Client: What is the starting design, and how does it sit on its target?

The target is a C-type lysozyme inhibitor domain-containing protein from Enterobacterales: MRLWGGLVALLMLSPVQAQALSTFTLQCAGRSVMQVSLMGGGMITMAWSGQFYVGHEGGQRHLASGDAVRWFQLQNGDELWRDKARGRDFIAYAGSGRLTPCQAGAEQELKVQPLPRVPG

The binder is a nanobody, numbered sequentially along its chain: QVQLQESGGGLVQAGGSLRLSCAASGSFLSIDIAGWYRQAPGKQRELVAAINLEGITDYANSVKGRFTISRDNAANTVYLQMNSLKPEDTAVYYCNVIVRLRSGRYASYWGQGTQVTVSS

Predicted structure:
Amino acid sequence: MRLWGGLVALLMLSPVQAQALSTFTLQCAGRSVMQVSLMGGGMITMAWSGQFYVGHEGGQRHLASGDAVRWFQLQNGDELWRDKARGRDFIAYAGSGRLTPCQAGAEQELKVQPLPRVPG
Amino acid sequence: QVQLQESGGGLVQAGGSLRLSCAASGSFLSIDIAGWYRQAPGKQRELVAAINLEGITDYANSVKGRFTISRDNAANTVYLQMNSLKPEDTAVYYCNVIVRLRSGRYASYWGQGTQVTVSS
Repeated sequence: MRLWGGLVALLMLSPVQAQALSTFTLQCAGRSVMQVSLMGGGMITMAWSGQFYVGHEGGQRHLASGDAVRWFQLQNGDELWRDKARGRDFIAYAGSGRLTPCQAGAEQELKVQPLPRVPG
Repeated sequence: QVQLQESGGGLVQAGGSLRLSCAASGSFLSIDIAGWYRQAPGKQRELVAAINLEGITDYANSVKGRFTISRDNAANTVYLQMNSLKPEDTAVYYCNVIVRLRSGRYASYWGQGTQVTVSS
């Protein structure tokens, strides 16, 4: 005796906040304008002038002022130090040993795309 | 410590396909972010594709629609399916993993690279 009744197609209606992604431009002295994307799960990507790298968010860091900032380590050796609350972004270029102030553009939030369907 | 075993490179005609694999072994809690990079002669290393624990991906524009990164967490293995290969895809391809160690800290490991050569 076998029953078939499987029709469970309505699950993925829309948890809008399942994941927040964001992207913004970043202008830092000594480099062309970058596109930075925060991809969730601690993943960050950074692209400029034919370059493209991924990195990760690490533990919180503190500026000399004592202010807490978000910290990201890119796989090319760069670090992004992000104080969104005060509108300050800094890059430490690999090997420089110093924070370079940057100007961030408007941050655009991206929604998680619907889950892919399995073809029938 | 973590060791990476890369495989799947080689010589292929334009229009062909290859699948790269990168198996991680050693002492770590998880592979939080993985990526494939490539470096062609005379060029800087560039990220080709990246994936996080949640399965969110990002790709270089030059490979979107042709390459697919994926992961098998039970096998600690990351893949790059490379379809519709072009001579411009010729490069040494490197696997990179960002692992979470038992200490809670992150560490990055690179494979030794595998040659992909696409003949015209």

Consultant: All structures and outcomes here are computed predictions, and real binding may differ. The binder's framework residues Tyr37, Arg45 and Leu47 lie along the target's Phe52 to Val54 strand. From CDR1, Ile33 rests on the target's Met43, Val54 and His56. CDR2 covers the target's Met39 to Thr45 region, while CDR3 reaches its His56 and Gln75.

Client: For the first round, true or false: L29S/I33V would favor binding over the starting design.

Consultant: False; it is predicted to disfavor binding heavily. No reliable pose emerges. Valine trims the binder's Ile33 by a carbon, while Leu29 has no lasting target contact but may support CDR1. Their effects can't be separated.

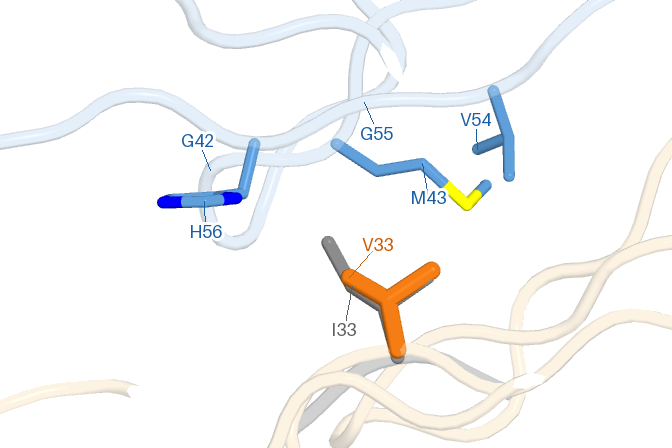
I33V is overlaid near the target's Met43, Val54 and His56, with the old side chain gray, the new one orange and target residues blue. In every panel, a dashed line is a polar contact in that particular model; the text goes by what most predictions agree on, which may be fewer bonds.

Client: If I56V/D58A/Y106N were built, would it beat the running best, still the starting design?

Consultant: Probably not; it is expected to fall far short, with no dependable placement. The binder's Ile56 lies against the target's Gln19 and Met39, Asp58 hydrogen-bonds to its Thr45, and Tyr106 leans on its His56. Every replacement is smaller, so lost surface is a plausible cause.

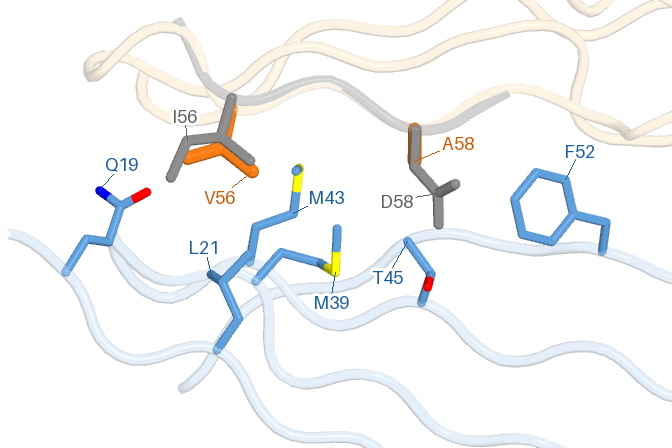
I56V and D58A are overlaid near the target's Gln19, Met39, Thr45 and Phe52.

Client: Is D58S/N96Q/Y106V an improvement or a regression?

Consultant: A large predicted regression, and the model cannot settle on a complex. Serine may not reach the target's Thr45, glutamine lengthens the side chain that bonds to its Gln75, and valine offers its His56 no ring. Any could contribute.

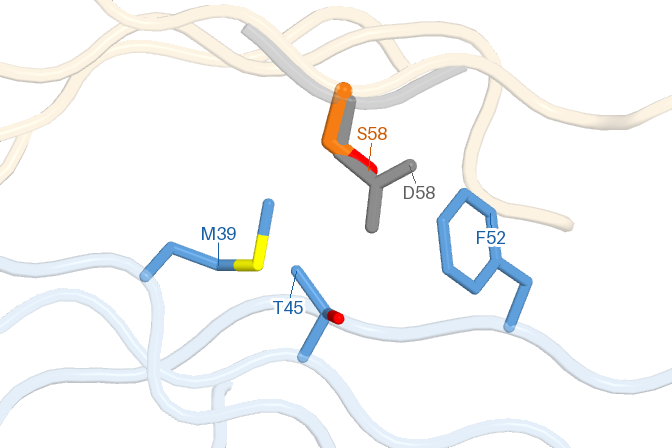
D58S is overlaid near the target's Met39, Thr45 and Phe52.

Client: Is binding preserved, improved or reduced following I56F/Y59D/S108A?

Consultant: Reduced, in the prediction, and the nanobody docks differently. Its Phe56 meets the target's Gly50 instead of Gln19 and Met39, and its Asp59 backbone bonds to the target's Gln75. Its Ala108, lacking the hydroxyl that reached Gln75, pairs with the backbone of the target's Lys111 and Gln113. These new contacts apparently don't repay leaving the original arrangement.

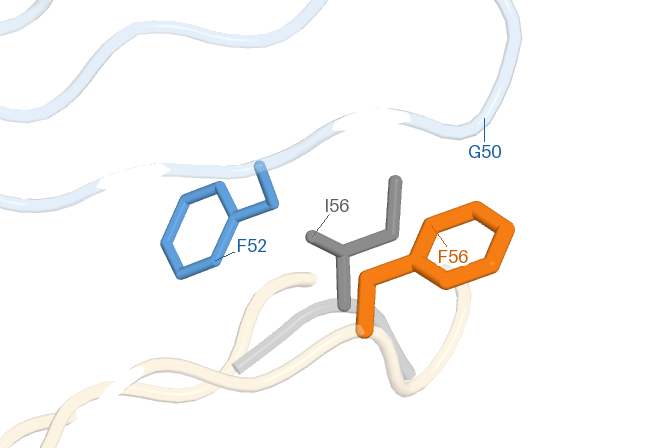
I56F appears by the target's Gly50 and Phe52, with the old binder laid onto the new pose.

Client: True or false: N52Q/I56F/Y106H would favor binding.

Consultant: False; modelled binding is far poorer, with no trustworthy pose. The binder's Asn52 hydrogen-bonds to the target's Gly40 backbone and touches its Met43. A longer amide might overshoot, although the bulkier ring at binder position 56 and smaller ring at 106 are also suspects.

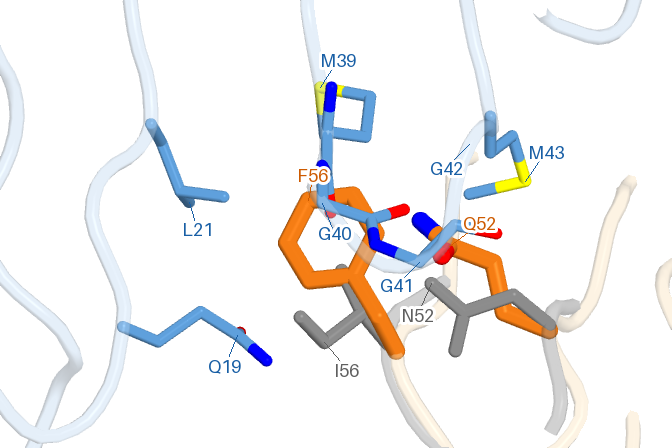
N52Q and I56F are overlaid near the target's Gln19 and Met39 to Met43.

Client: Would L53I/I56N/A107S beat the running best?

Consultant: Probably not; it is predicted to trail badly and finds no convincing fit. The binder's Leu53 and Ala107 make no sustained target contact. That suggests trouble from putting polar asparagine against the target's Met39, though indirect effects on loop shape remain possible.

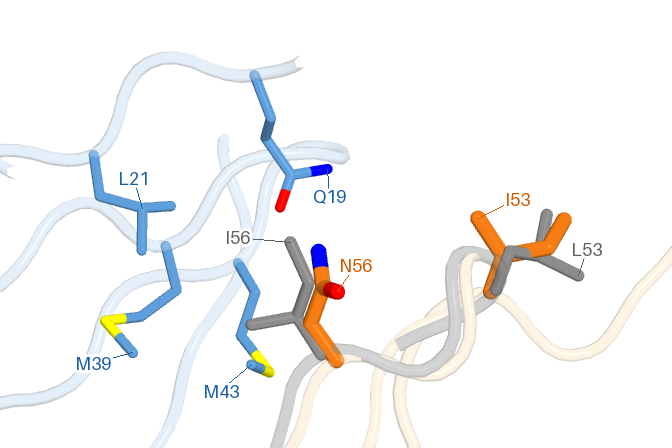
I56N and L53I are overlaid near the target's Gln19, Leu21, Met39 and Met43.

Client: Is I51L/Y59K/I98S an improvement or a regression?

Consultant: A predicted improvement, and it becomes the running best. The binder's Ile98 rested against the target's His56 and Gln75; Ser98 instead hydrogen-bonds to Gln75, plausibly a better match for an amide. The pose shifts, so the binder's Tyr37 also bonds to Gln75 and its Ile56 meets the target's Gly40. Its Ser108 loses the Gln75 bond, and its Asp58 leaves the target's Phe52. Binder positions 51 and 59 only graze the target before and after, but serine's share of the gain isn't isolated.

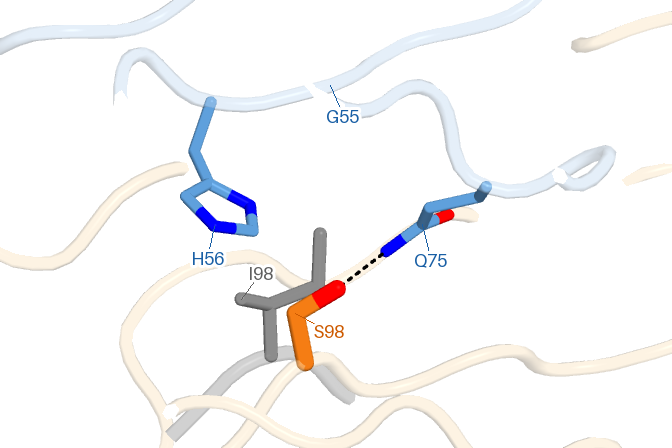
I98S appears by the target's Gly55, His56 and Gln75.

Client: With those three replacements carried forward, how does binding fare following I56L/N96S/Y106T?

Consultant: It is predicted to be reduced. The pose moves, and the binder's Leu56 lies on the target's Gly50 and Phe52 rather than Met39, Gly40 and Met43. Its Ser96 lacks asparagine's bond to the target's Gln75, and its Thr106 leaves the target's His56. The binder's Ile33 also loses His56, and its Asp58 loses the target's Thr45. The shorter CDR3 side chains may anchor it less well.

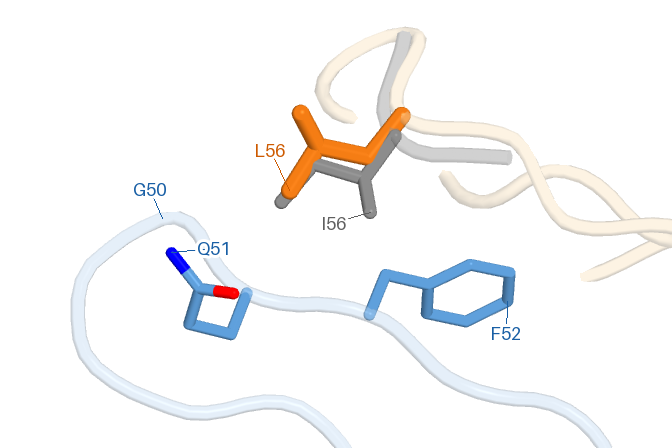
I56L appears by the target's Gly50, Gln51 and Phe52, with the old binder laid onto the new pose.

Client: True or false: G35D/N52K/Y106G would favor binding.

Consultant: False; it is expected to hurt greatly, leaving no credible pose. The variant adds an acid where the binder's Gly35 skims the target's Gln75, puts a long cation by its Met43, and removes the ring from its His56. Crowding, buried charge or lost packing could each matter.

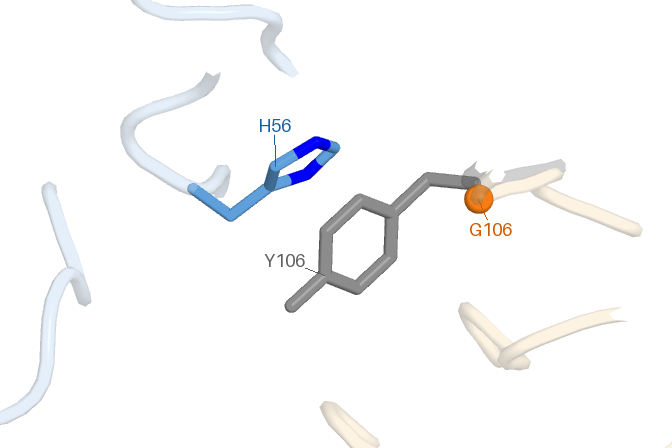
Y106G is overlaid near the target's His56.

Client: Would I33M/L51F beat the running best?

Consultant: Probably not; the prediction puts it far behind, without a defined placement. Flexible methionine may fit the target's Met43, Val54 and His56 less snugly than a branched side chain. The binder's Leu51 hardly reaches the target, so phenylalanine there might disturb the nanobody's own packing.

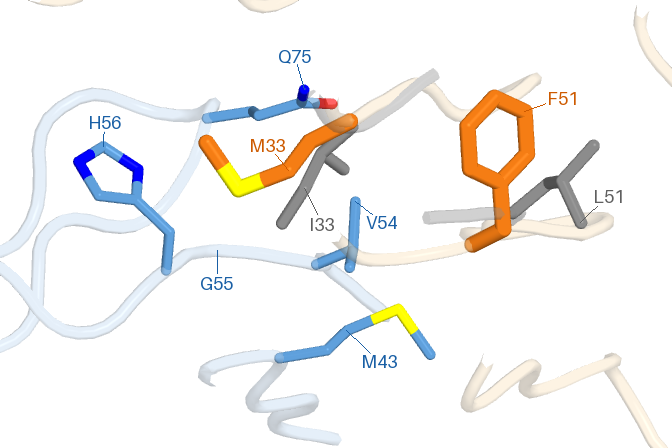
I33M and L51F are overlaid near the target's Met43, Val54 and His56.

Client: Is G35A/N52L/V97T an improvement or a regression?

Consultant: A severe predicted regression, with the docking unresolved. Leucine could still touch the target's Met43, but lacks the hydrogen-bonding amide of the binder's Asn52. The binder's Gly35 and Val97 only brush the target's Gln75, so their contacts explain little.

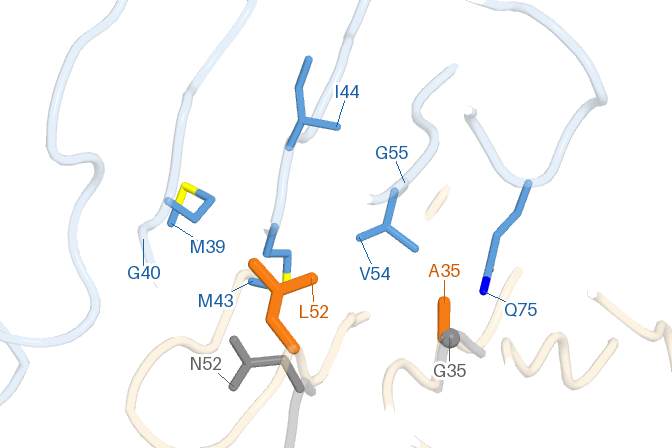
N52L and G35A are overlaid near the target's Gly40, Met43, Val54 and Gln75.

Client: Is binding preserved, improved or reduced following I33V/S98I?

Consultant: Sharply reduced, according to the model, which yields no firm pose. Restoring isoleucine at binder position 98 removes the hydroxyl bonded to the target's Gln75, while valine offers less surface to its Met43, Val54 and His56. The starting design docks with Ile98, so the combination may be the problem.

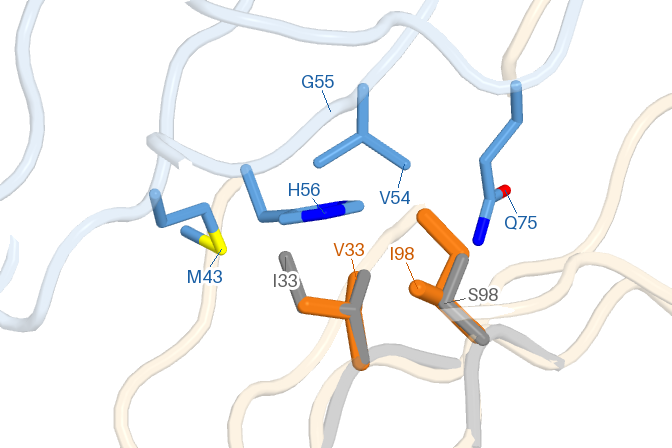
I33V and S98I are overlaid near the target's Met43, Val54, His56 and Gln75.

Client: True or false: N52S/N96H would favor binding.

Consultant: False; computed binding is much weaker, and no pose can be trusted. Serine shortens the binder's reach toward the target's Met43. Histidine can hydrogen-bond, but its ring may not reproduce the fit of the binder's Asn96 against the target's Gln75.

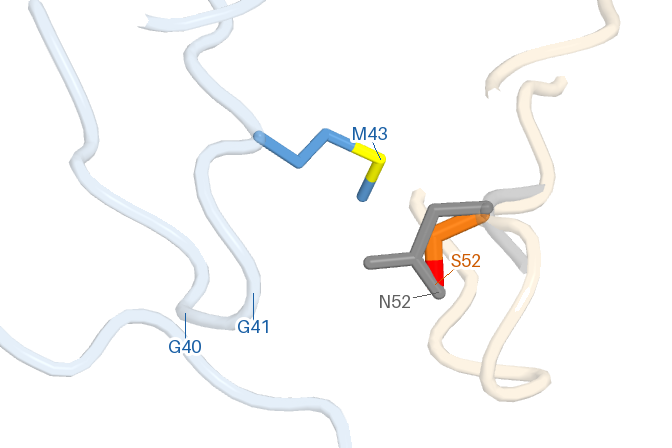
N52S is overlaid near the target's Gly40, Gly41 and Met43.

Client: Would I56Y/D58N/S108A beat the running best?

Consultant: Probably not; it is expected to lag far behind, with no secure placement. Tyrosine may be too bulky for the target's Met39, Gly40 and Met43. Asparagine could in principle keep a bond to its Thr45, and the binder's Ser108 now only skirts its Gln75, but neither replacement is cleared.

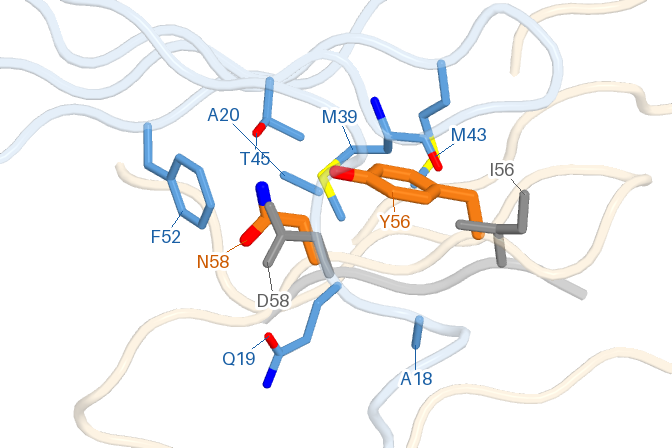
I56Y and D58N are overlaid near the target's Met39, Met43 and Thr45.

Client: Is I33Y/G35S/E54S an improvement or a regression?

Consultant: A major regression in the prediction, with no well-defined complex. A large ring at binder position 33 could crowd the target's Val54 and His56. The binder's Gly35 and Glu54 have only glancing contact, with the target's Gln75 and Gly41 respectively, so their roles are unclear.

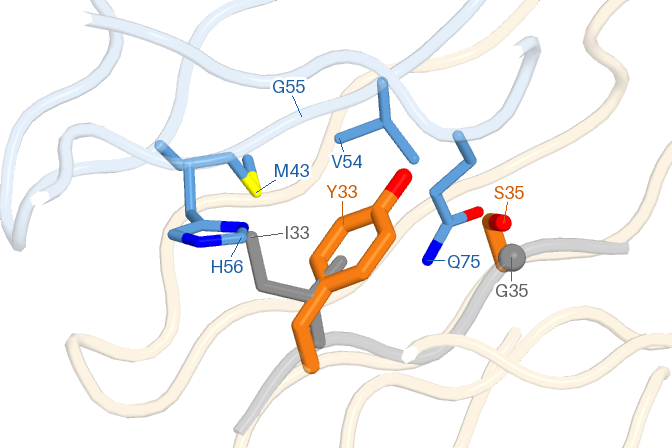
I33Y and G35S are overlaid near the target's Met43, Val54, His56 and Gln75.

Client: Is binding preserved, improved or reduced following I33V/D58L?

Consultant: Improved, in the prediction, so both replacements are kept. The binder's Val33 holds the target's Val54 and His56 but releases Met43. Its Leu58 picks up Met43, giving up aspartate's contact with the target's Met39 and bond to its Thr45. The binder's Asp32 and Glu54 gain the target's His56 and Gly41, respectively, and its Asn96 bonds to the Gln75 backbone. Its Gln44 leaves the target's Gln51, and its Leu47 loses Tyr53 and the backbone bond to Phe52.

I33V fares badly with other partners, so leucine may compensate by covering the methionine. Neither replacement appears alone, so that remains an inference.

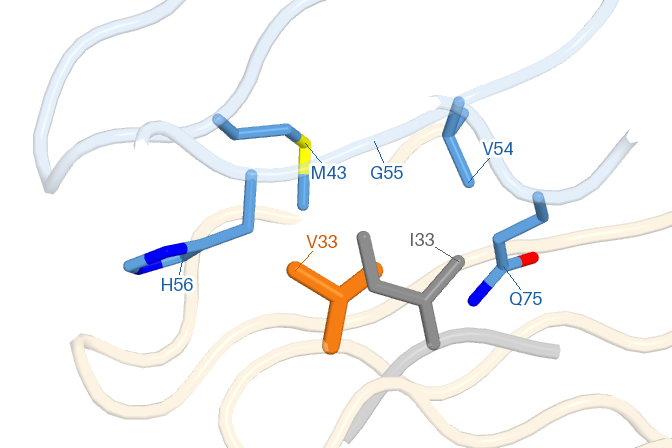
I33V appears by the target's Met43, Val54 and His56.

Client: Which design is best overall?

Consultant: That one, carrying I33V/I51L/D58L/Y59K/I98S. It has a confidently modelled interface and is predicted to bind far better than the start.

Its sequence is: QVQLQESGGGLVQAGGSLRLSCAASGSFLSIDVAGWYRQAPGKQRELVAALNLEGITLKANSVKGRFTISRDNAANTVYLQMNSLKPEDTAVYYCNVSVRLRSGRYASYWGQGTQVTVSS

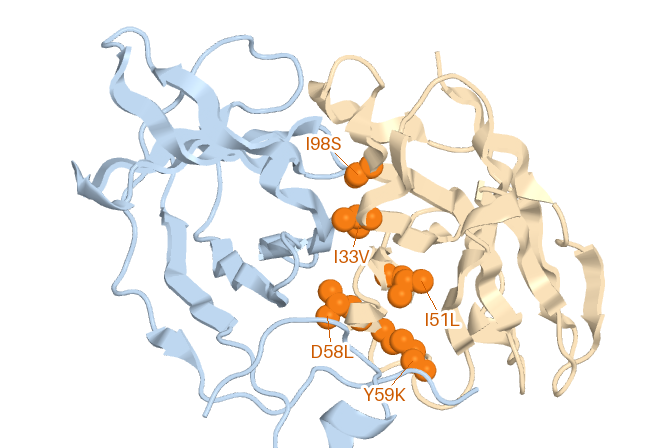
The whole final complex shows the target in pale blue, the binder in pale orange, and side chains that differ from the start as orange spheres.

Client: What does this target want from a binder?

Consultant: The predictions favor hydrophobic cover for the target's Phe52 to Val54 strand, supplied by the binder's Val33, Tyr37, Leu47, Ala50 and Trp110. The target's Gln75 suits hydrogen-bonding partners: the binder's Tyr37, Asn96 and Ser98. The target's His56 takes a compact branched side chain at binder position 33 and a tyrosine ring at 106. Around the target's Gly40 and Met43, the favored binder residues are Asn52 for a backbone hydrogen bond, with aliphatic Ile56 and Leu58 for packing.

The predictions discourage replacing the binder's Gly35, Asn52, Ile56, Asn96 or Tyr106, putting methionine or tyrosine at 33, or using alanine, serine or asparagine at 58. Every round combines replacements, so these are cautions about combinations rather than verdicts on single residues.